Interviewer: The target is DNA-deoxyinosine glycosylase from Bacillota.

Target sequence: MCKRIVGLDPIVFKDSRVLILGSMPSVISLKEQMYYANKTNRFWKVLEAIYQENDKIKLLKTSHIALWDICHSCIRKTSADSEIKDIEPNDIQELLNRYKNIEKVICNGRTSQNTMQKYFPNIQTVYCPSTSSANARFSLEQLIEIYKKEIYE

Starting binder: DEEEEERILAAFREFLARYLEENPGIENDALQRRFSWLFKRFLKRQGLIADDGEEEEPPPGFQSFDDDFAKYLPIFRQLRKELAEALQ

The two are predicted to dock like this:
Amino acid sequence: MCKRIVGLDPIVFKDSRVLILGSMPSVISLKEQMYYANKTNRFWKVLEAIYQENDKIKLLKTSHIALWDICHSCIRKTSADSEIKDIEPNDIQELLNRYKNIEKVICNGRTSQNTMQKYFPNIQTVYCPSTSSANARFSLEQLIEIYKKEIYE
Amino acid sequence: DEEEEERILAAFREFLARYLEENPGIENDALQRRFSWLFKRFLKRQGLIADDGEEEEPPPGFQSFDDDFAKYLPIFRQLRKELAEALQ
């Protein structure tokens, strides 16, 4: 009935400069074992527009972007349920200690920002609007502008 | 290339089978947590990436911490997907 799910491994390189965090991968992302695999999520469209590269790993390597999620594991009742229980967080601080070139931590969505504030209040983060299609407040063009600004600053 | 990738896949599956024999009763979530570390350790032992001398088990969920691992991320993703499917 309720099932403990385990999130994705980080994608991170020694020369990564920006870490972008979500809270927990979607069901489709877990099935495909790739961040933001749901075709409706605009994350990759945003990065591909900024960097003009379609190969996701090559894009991350050449842009110096690392990806992870805050929740290592949690209990989720259904795939459609937004309520996440019994969060076991990933050790974001240890990642930053090992990857000293990471100088900025961006939260993809308000849930990610709130979760970082709860578990890692001493880690400075920057908020960006969620790239999920459920976030109807922001167009693709607005997301491109916001993410580009925060990644480059 | 494809031939080298198939050789690496086969060799890692054998490495993993041996690891599981040496760690009977490992929980599914524990295996998932240390999978990236196991693959990195395998790559070091195969001489495919530089041995950085790091032997401590990393925190769960970490992937490789060097650029040489990036070359093998497509293979890792395939193996990770196979693991997730097998553990369902």
């Amino acid at each position: 009935m309720c099932k403990r799910i385990v999130g994705l491994d980080p994608i991170v390189f020694k020369d990564s400069r920006v870490l972008i965090l979500g809270s927990m991968p979607s069901v489709i992302s877990l099935k495909e074992q790739m961040y933001y695999a749901n075709k409706t999520n605009r994350f990759w469209k945003v990065l591909e527009a900024i960097y003009q590269e379609n190969d996701k790993i090559k894009l991350l390597k050449t842009s110096h972007i690392a990806l992870w999620d805050i929740c290592h594991s949690c209990i989720r009742k259904t795939s459609a349920d937004s309520e996440i229980k019994d969060i076991e967080p990933n050790d974001i601080q240890e990642l930053l200690n090992r990857y000293k070139n990471i100088e900025k931590v961006i939260c993809n969505g308000r849930t990610s920002q709130n979760t970082m504030q709860k578990y890692f209040p001493n880690i400075q983060t920057v908020y960006c609007p969620s790239t999920s299609s459920a976030n109807a407040r922001f167009s693709l063009e607005q997301l491109i502008e916001i993410y580009k600004k925060e990644i480059y600053e | 290339d494809e031939e080298e990738e198939e050789r690496i896949l086969a060799a890692f599956r054998e490495f993993l089978a041996r690891y599981l024999e040496e760690n009977p009763g490992i929980e599914n979530d524990a295996l998932q947590r240390r999978f990236s570390w196991l693959f990195k350790r395998f790559l070091k032992r195969q001489g495919l990436i530089a041995d950085d001398g790091e032997e401590e088990e990393p925190p769960p969920g970490f992937q490789s911490f060097d650029d040489d691992f990036a070359k093998y991320l497509p293979i890792f993703r395939q193996l990770r997907k196979e693991l997730a499917e097998a553990l369902q």

Designer: Every structure and outcome here comes from computational predictions of the complex, and none is measured.

Interviewer: The first trial changes the binder's Ser64 to Ala, in a loop. What happens?

Designer: The starting binder has no reliable placement, so the serine's contacts are unknown. With alanine the design ranks better and becomes the incumbent. Ala64 rests against the target's Tyr99, and a small nonpolar group may suit that ring better than a hydroxyl does.

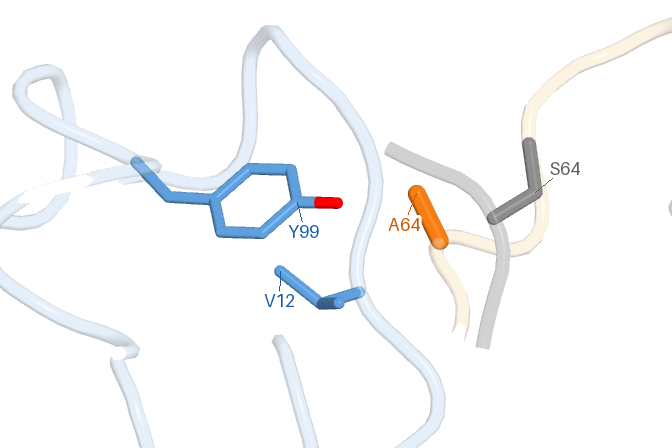
Ser64 to Ala near the target's Val12 and Tyr99, with the old side chain gray, the new one orange and target residues blue. Here and below, any dashes link polar atoms that lie close in one sampled model; the description keeps to bonds found in a majority of the models.

Interviewer: In the same loop, Asp66 grazes the target's Val12 and Phe13. What about Asp66 to Lys?

Designer: That is predicted to be damaging, so Asp66 stays. The binder no longer has a dependable pose, which leaves no contacts to explain why reversing the charge hurts.

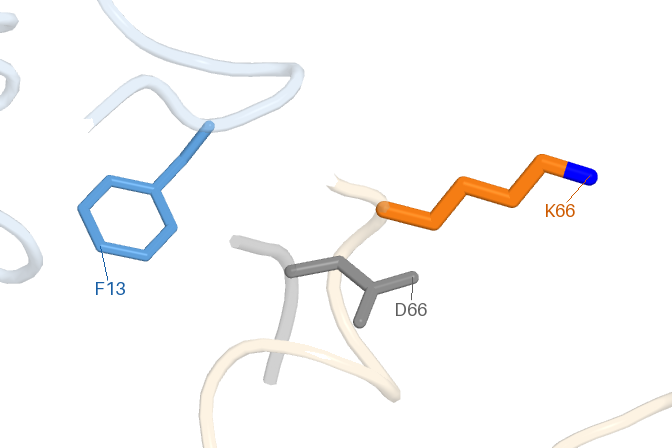
Asp66 to Lys, with the target's Phe13.

Interviewer: The loop's Phe62 lies against the target's Pro10, Trp68, Glu94, Leu95 and Arg98. How does Phe62 to Arg fare?

Designer: It ranks about the same, and Phe62 is retained. Arginine forms a salt bridge with the target's Glu94 but approaches the like-charged Arg98. The new attraction may roughly offset the lost packing.

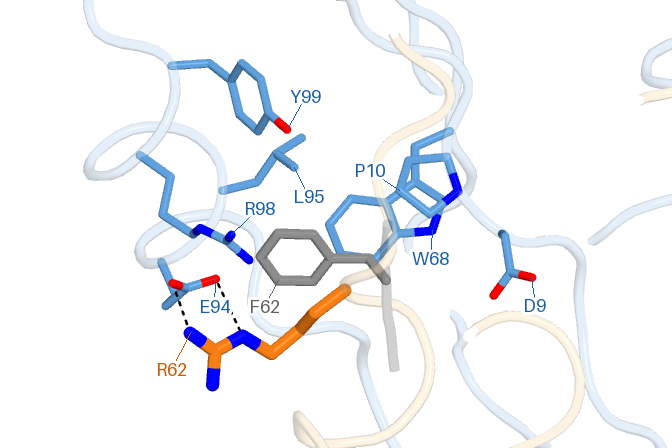
Phe62 to Arg among the target's Pro10, Trp68, Glu94, Leu95 and Arg98.

Interviewer: Asp29, in the binder's second helix, touches the target's Arg4. What does Asp29 to Val do?

Designer: The modelled interface improves, and Val29 joins Ala64 in the incumbent. Valine meets both Arg4 and Val6 on a target strand, while the binder's Phe65 gains a backbone hydrogen bond to the target's Pro10. Either the local packing or the adjusted loop could be responsible.

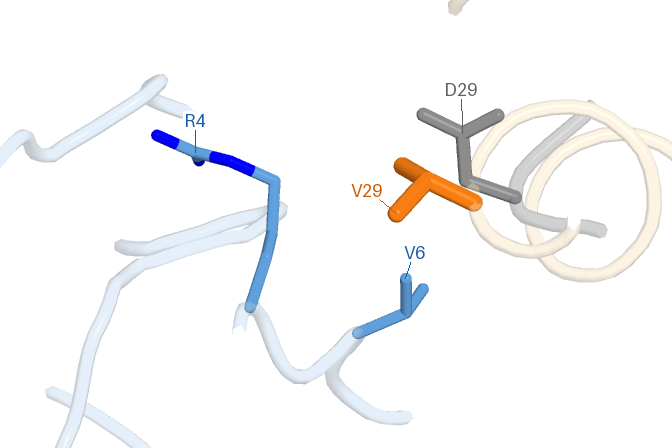
Asp29 to Val beside the target's Arg4 and Val6.

Interviewer: The binder's Phe62 still occupies the patch around the target's Trp68 and Leu95. And Phe62 to Leu?

Designer: Predicted binding is weaker, so the change is dropped. Leucine leaves that patch for the target's Asp9 and His72. It probably lacks the reach to span the original site.

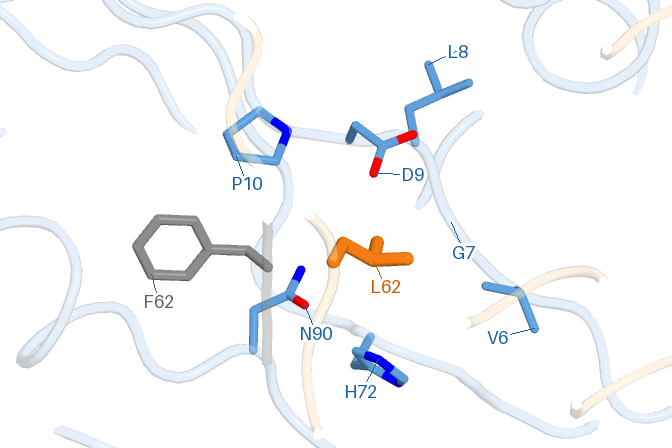
Phe62 to Leu, with the target's Asp9, Pro10 and His72.

Interviewer: The loop's Phe65 contacts the target's Asp9 and bonds to the backbone of its Pro10. What follows from Phe65 to Tyr?

Designer: The design ranks worse, and the incumbent stands. Tyrosine keeps those contacts and adds the target's Ile11, while the binder's Asp67 gains a salt bridge to the target's Lys61. These gains do not explain the decline, though the hydroxyl may be awkward to accommodate.

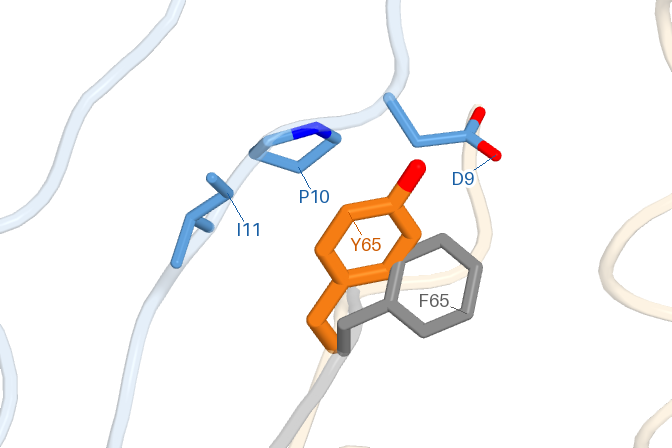
Phe65 to Tyr alongside the target's Asp9, Pro10 and Ile11.

Interviewer: What about the binder's Ala64 to Phe, where alanine meets the target's Tyr99?

Designer: The modelled interface deteriorates sharply, so alanine remains. Phenylalanine still touches Tyr99, and the binder's Phe65 picks up the target's Ile11, but the binder's Phe62 loses the target's Trp68. The added bulk seems to unseat a neighbour.

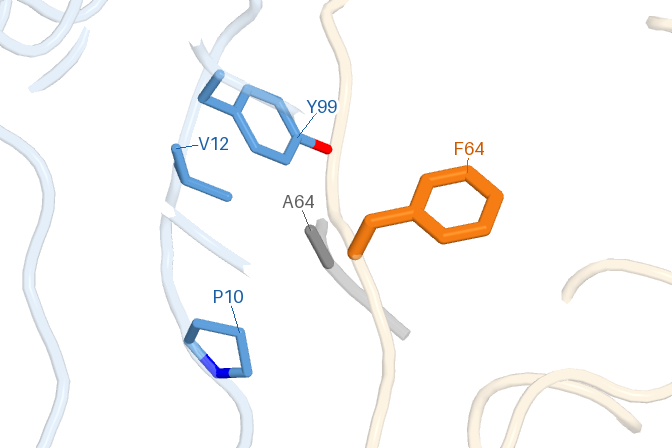
Ala64 to Phe near the target's Pro10, Val12 and Tyr99.

Interviewer: The loop's Pro60 only brushes the target's His72. How does Pro60 to Leu compare?

Designer: It ranks worse and is set aside. Leucine reaches the target's Asp91 and Glu94, but the binder's Phe62 loses the target's Glu94 and Arg98. Proline restricts the backbone and may help hold Phe62 in position.

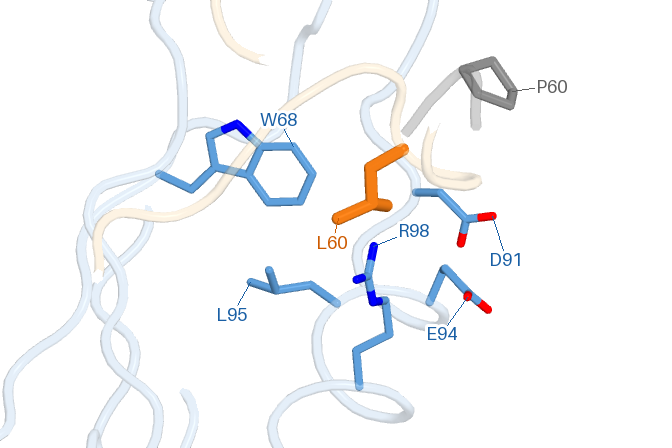
Pro60 to Leu near the target's Asp91, Glu94 and Arg98, with the old binder superimposed on the new pose.

Interviewer: In the binder's third helix, Lys81 makes a salt bridge with the target's Glu32. What is the effect of Lys81 to Val?

Designer: Binding is predicted to be weaker, and lysine stays. Valine touches the target's Gln33, but the salt bridge is gone, as is the hydrogen bond from the binder's Arg77 to the Gln33 backbone. A short, neutral side chain apparently cannot make up for those polar links.

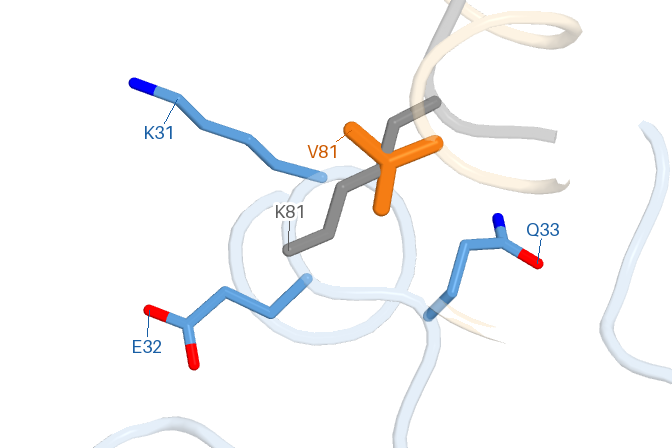
Lys81 to Val opposite the target's Lys31, Glu32 and Gln33.

Interviewer: Back in the loop, Phe65 touches the target's Asp9 and bonds to its Pro10. What about Phe65 to Ile?

Designer: This ranks far better, and the incumbent now carries Val29, Ala64 and Ile65. Isoleucine lies along the target's Asp9, Pro10 and Ile11, with backbone hydrogen bonds to Pro10 and Val12. The binder's Phe62 gains the target's Tyr99, and the binder's Asp67 meets the target's Phe13 and forms a salt bridge with its Lys61. Beta-branched residues favor an extended backbone, so isoleucine plausibly helps the loop pair with the target like a strand. Tyrosine also brings the Ile11 contact and that salt bridge, so those alone are unlikely to explain the gain.

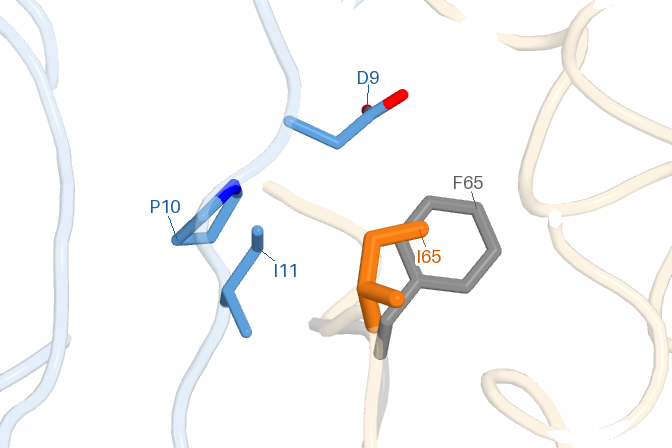
Phe65 to Ile alongside the target's Asp9, Pro10 and Ile11.

Interviewer: The binder's Phe62 now has the target's Tyr99 in its patch too. How does Phe62 to Leu fare in this setting?

Designer: It is predicted to be severely damaging, and Phe62 is kept. Leucine only skims the target's Pro10, Trp68 and Arg98, and the binder's Asp67 loses its salt bridge. The binder's Ala70 gains the target's Phe13, but the binder's Arg33 nears the target's like-charged Arg4. Again, leucine seems too short for the site.

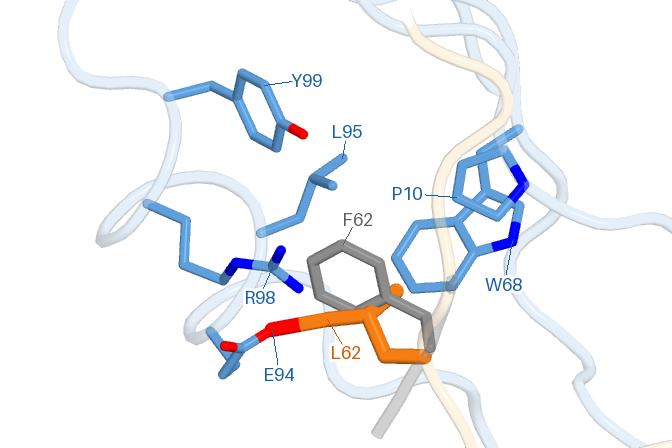
Phe62 to Leu, with the target's Pro10, Trp68, Arg98 and Tyr99.

Interviewer: The binder's Val29 leans on the target's Arg4. What happens with Val29 to Glu?

Designer: The change is predicted to be tolerated, with no clear gain, so valine stays. Glutamate still touches Arg4, though it sits near the target's negative Glu88. This suggests that valine's earlier benefit is not simply a matter of removing a negative charge.

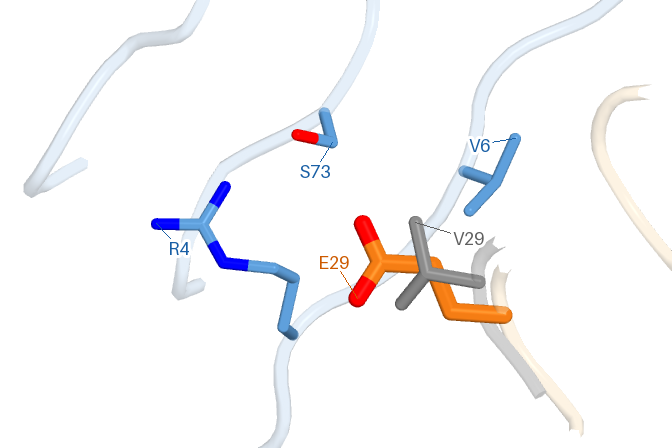
Val29 to Glu near the target's Arg4, Val6 and Ser73.

Interviewer: And Glu55 to Asp, at a binder loop position with no lasting target contact?

Designer: The ranking hardly moves, and the incumbent is unchanged. Aspartate makes no persistent contact either, which probably explains why shortening the side chain matters little.

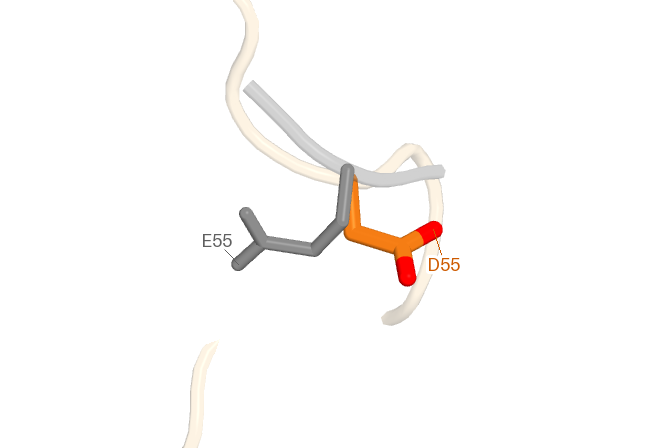
Glu55 to Asp, with no target residue close enough to draw.

Interviewer: The loop's Gln63 lightly touches the target's Asp9 and Pro10. What does Gln63 to Leu do?

Designer: Predicted binding is much weaker, so glutamine remains. Leucine just grazes Pro10. The binder's Phe62 loses the target's Pro10 and Tyr99, and the binder's Ile65 loses the target's Asp9. Glutamine may support the loop's shape despite making little contact itself.

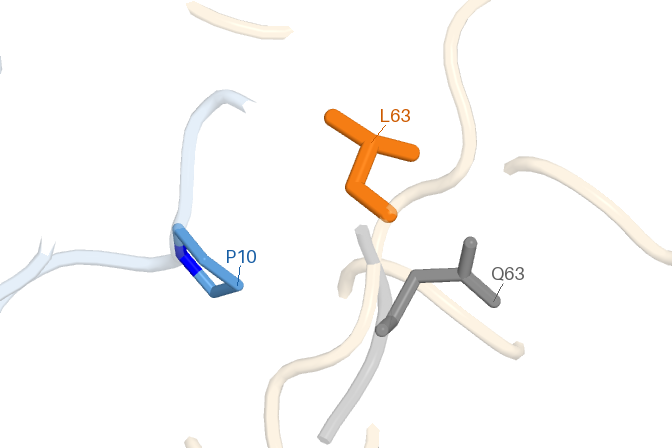
Gln63 to Leu beside the target's Pro10.

Interviewer: What about the binder's Asp66 to Asn, at the edge of the target's Val12 and Phe13?

Designer: The modelled interface deteriorates, and Asp66 stays. Asparagine makes faint contact with the same residues and the target's Tyr99, which does not account for the result. Since lysine also fares worse, the negative charge may matter.

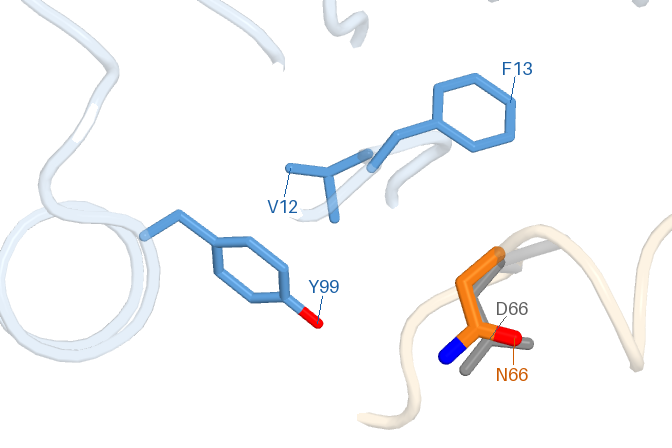
Asp66 to Asn near the target's Val12, Phe13 and Tyr99.

Interviewer: In this incumbent, the loop's Pro60 has no consistent target contact. How does Pro60 to Ile turn out?

Designer: It ranks worse, leaving proline in place. Isoleucine reaches the target's Asp91, while the binder's Phe62 loses the target's Tyr99. As with leucine here, a new contact appears to come at Phe62's expense.

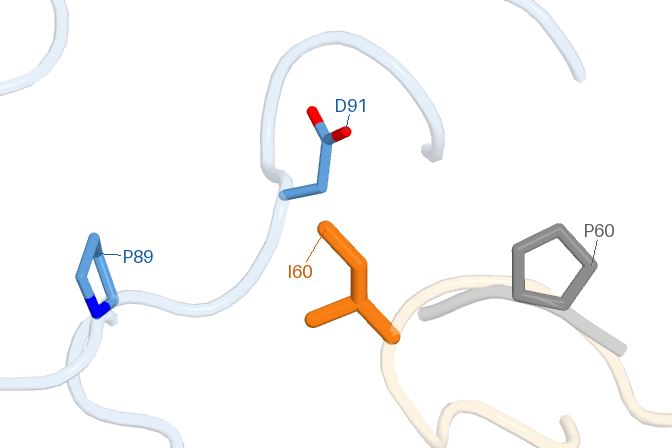
Pro60 to Ile near the target's Pro89 and Asp91, with the old binder superimposed on the new pose.

Interviewer: Arg33, in the binder's second helix, hydrogen bonds to the target's His72 and forms a salt bridge with its Glu88. What about Arg33 to Gln?

Designer: Predicted binding is about the same, and Arg33 is retained. Glutamine keeps the packing and hydrogen bond with His72 and adds contact with the target's Val6. The salt bridge thus looks dispensable, or the new contact compensates.

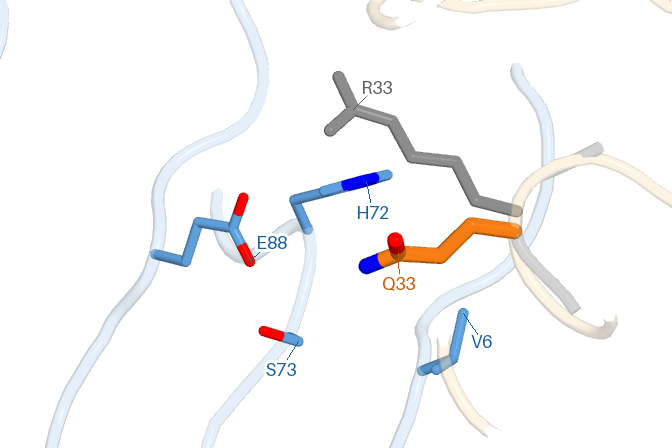
Arg33 to Gln among the target's Val6, His72 and Glu88.

Interviewer: Arg80, in the binder's third helix, rests on the target's Gln33. What comes of Arg80 to Leu?

Designer: The design ranks far worse, so arginine stays. Leucine also rests on Gln33, and the contacts leave this large decline unexplained.

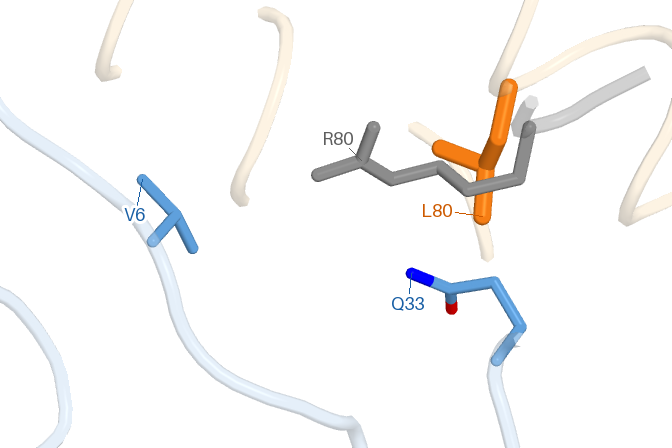
Arg80 to Leu, with the target's Val6 and Gln33.

Interviewer: Which design is best overall?

Designer: The one combining Ser64 to Ala, Asp29 to Val and Phe65 to Ile. It ranks far better than the start, and its interface is predicted with confidence.

Final binder: DEEEEERILAAFREFLARYLEENPGIENVALQRRFSWLFKRFLKRQGLIADDGEEEEPPPGFQAIDDDFAKYLPIFRQLRKELAEALQ

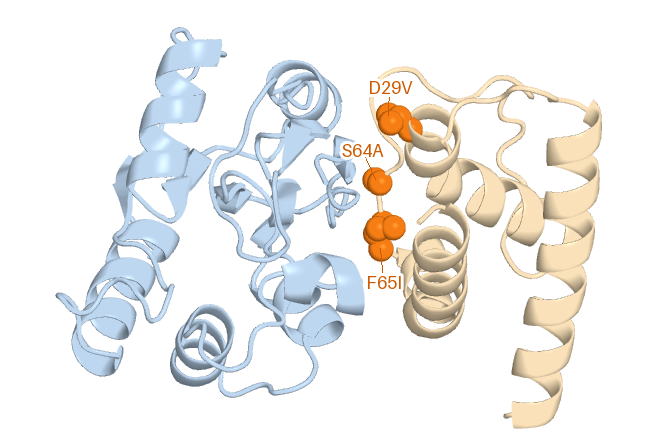
The whole final complex, with the target pale blue, the binder pale orange and side chains that differ from the start as orange spheres.

Interviewer: So what does this target want from a binder?

Designer: Above all, the predictions favor a binder loop that pairs its backbone with the target's Pro10 and Val12. They prefer isoleucine to the aromatic residues tried at binder position 65, and a small alanine at 64. At 62 they favor phenylalanine spread across the patch around the target's Trp68, Leu95 and Tyr99. Arginine matches it in an early design, but leucine falls short in both settings.

On the binder's helices, the predictions favor keeping the long, positive Lys81 and Arg80 opposite the target's Glu32 and Gln33, whose backbone also accepts hydrogen bonds from the binder's Arg77. There is more freedom at binder position 29, where valine or glutamate serves, and at 33, where arginine or glutamine can bond to the target's His72.

The predictions argue against adding bulk at binder position 64, putting aliphatic residues at 80 or 81, and replacing Pro60, Gln63 or Asp66. Those loop residues scarcely meet the target, yet every replacement tried ranks worse, perhaps because they position the residues that carry the interface.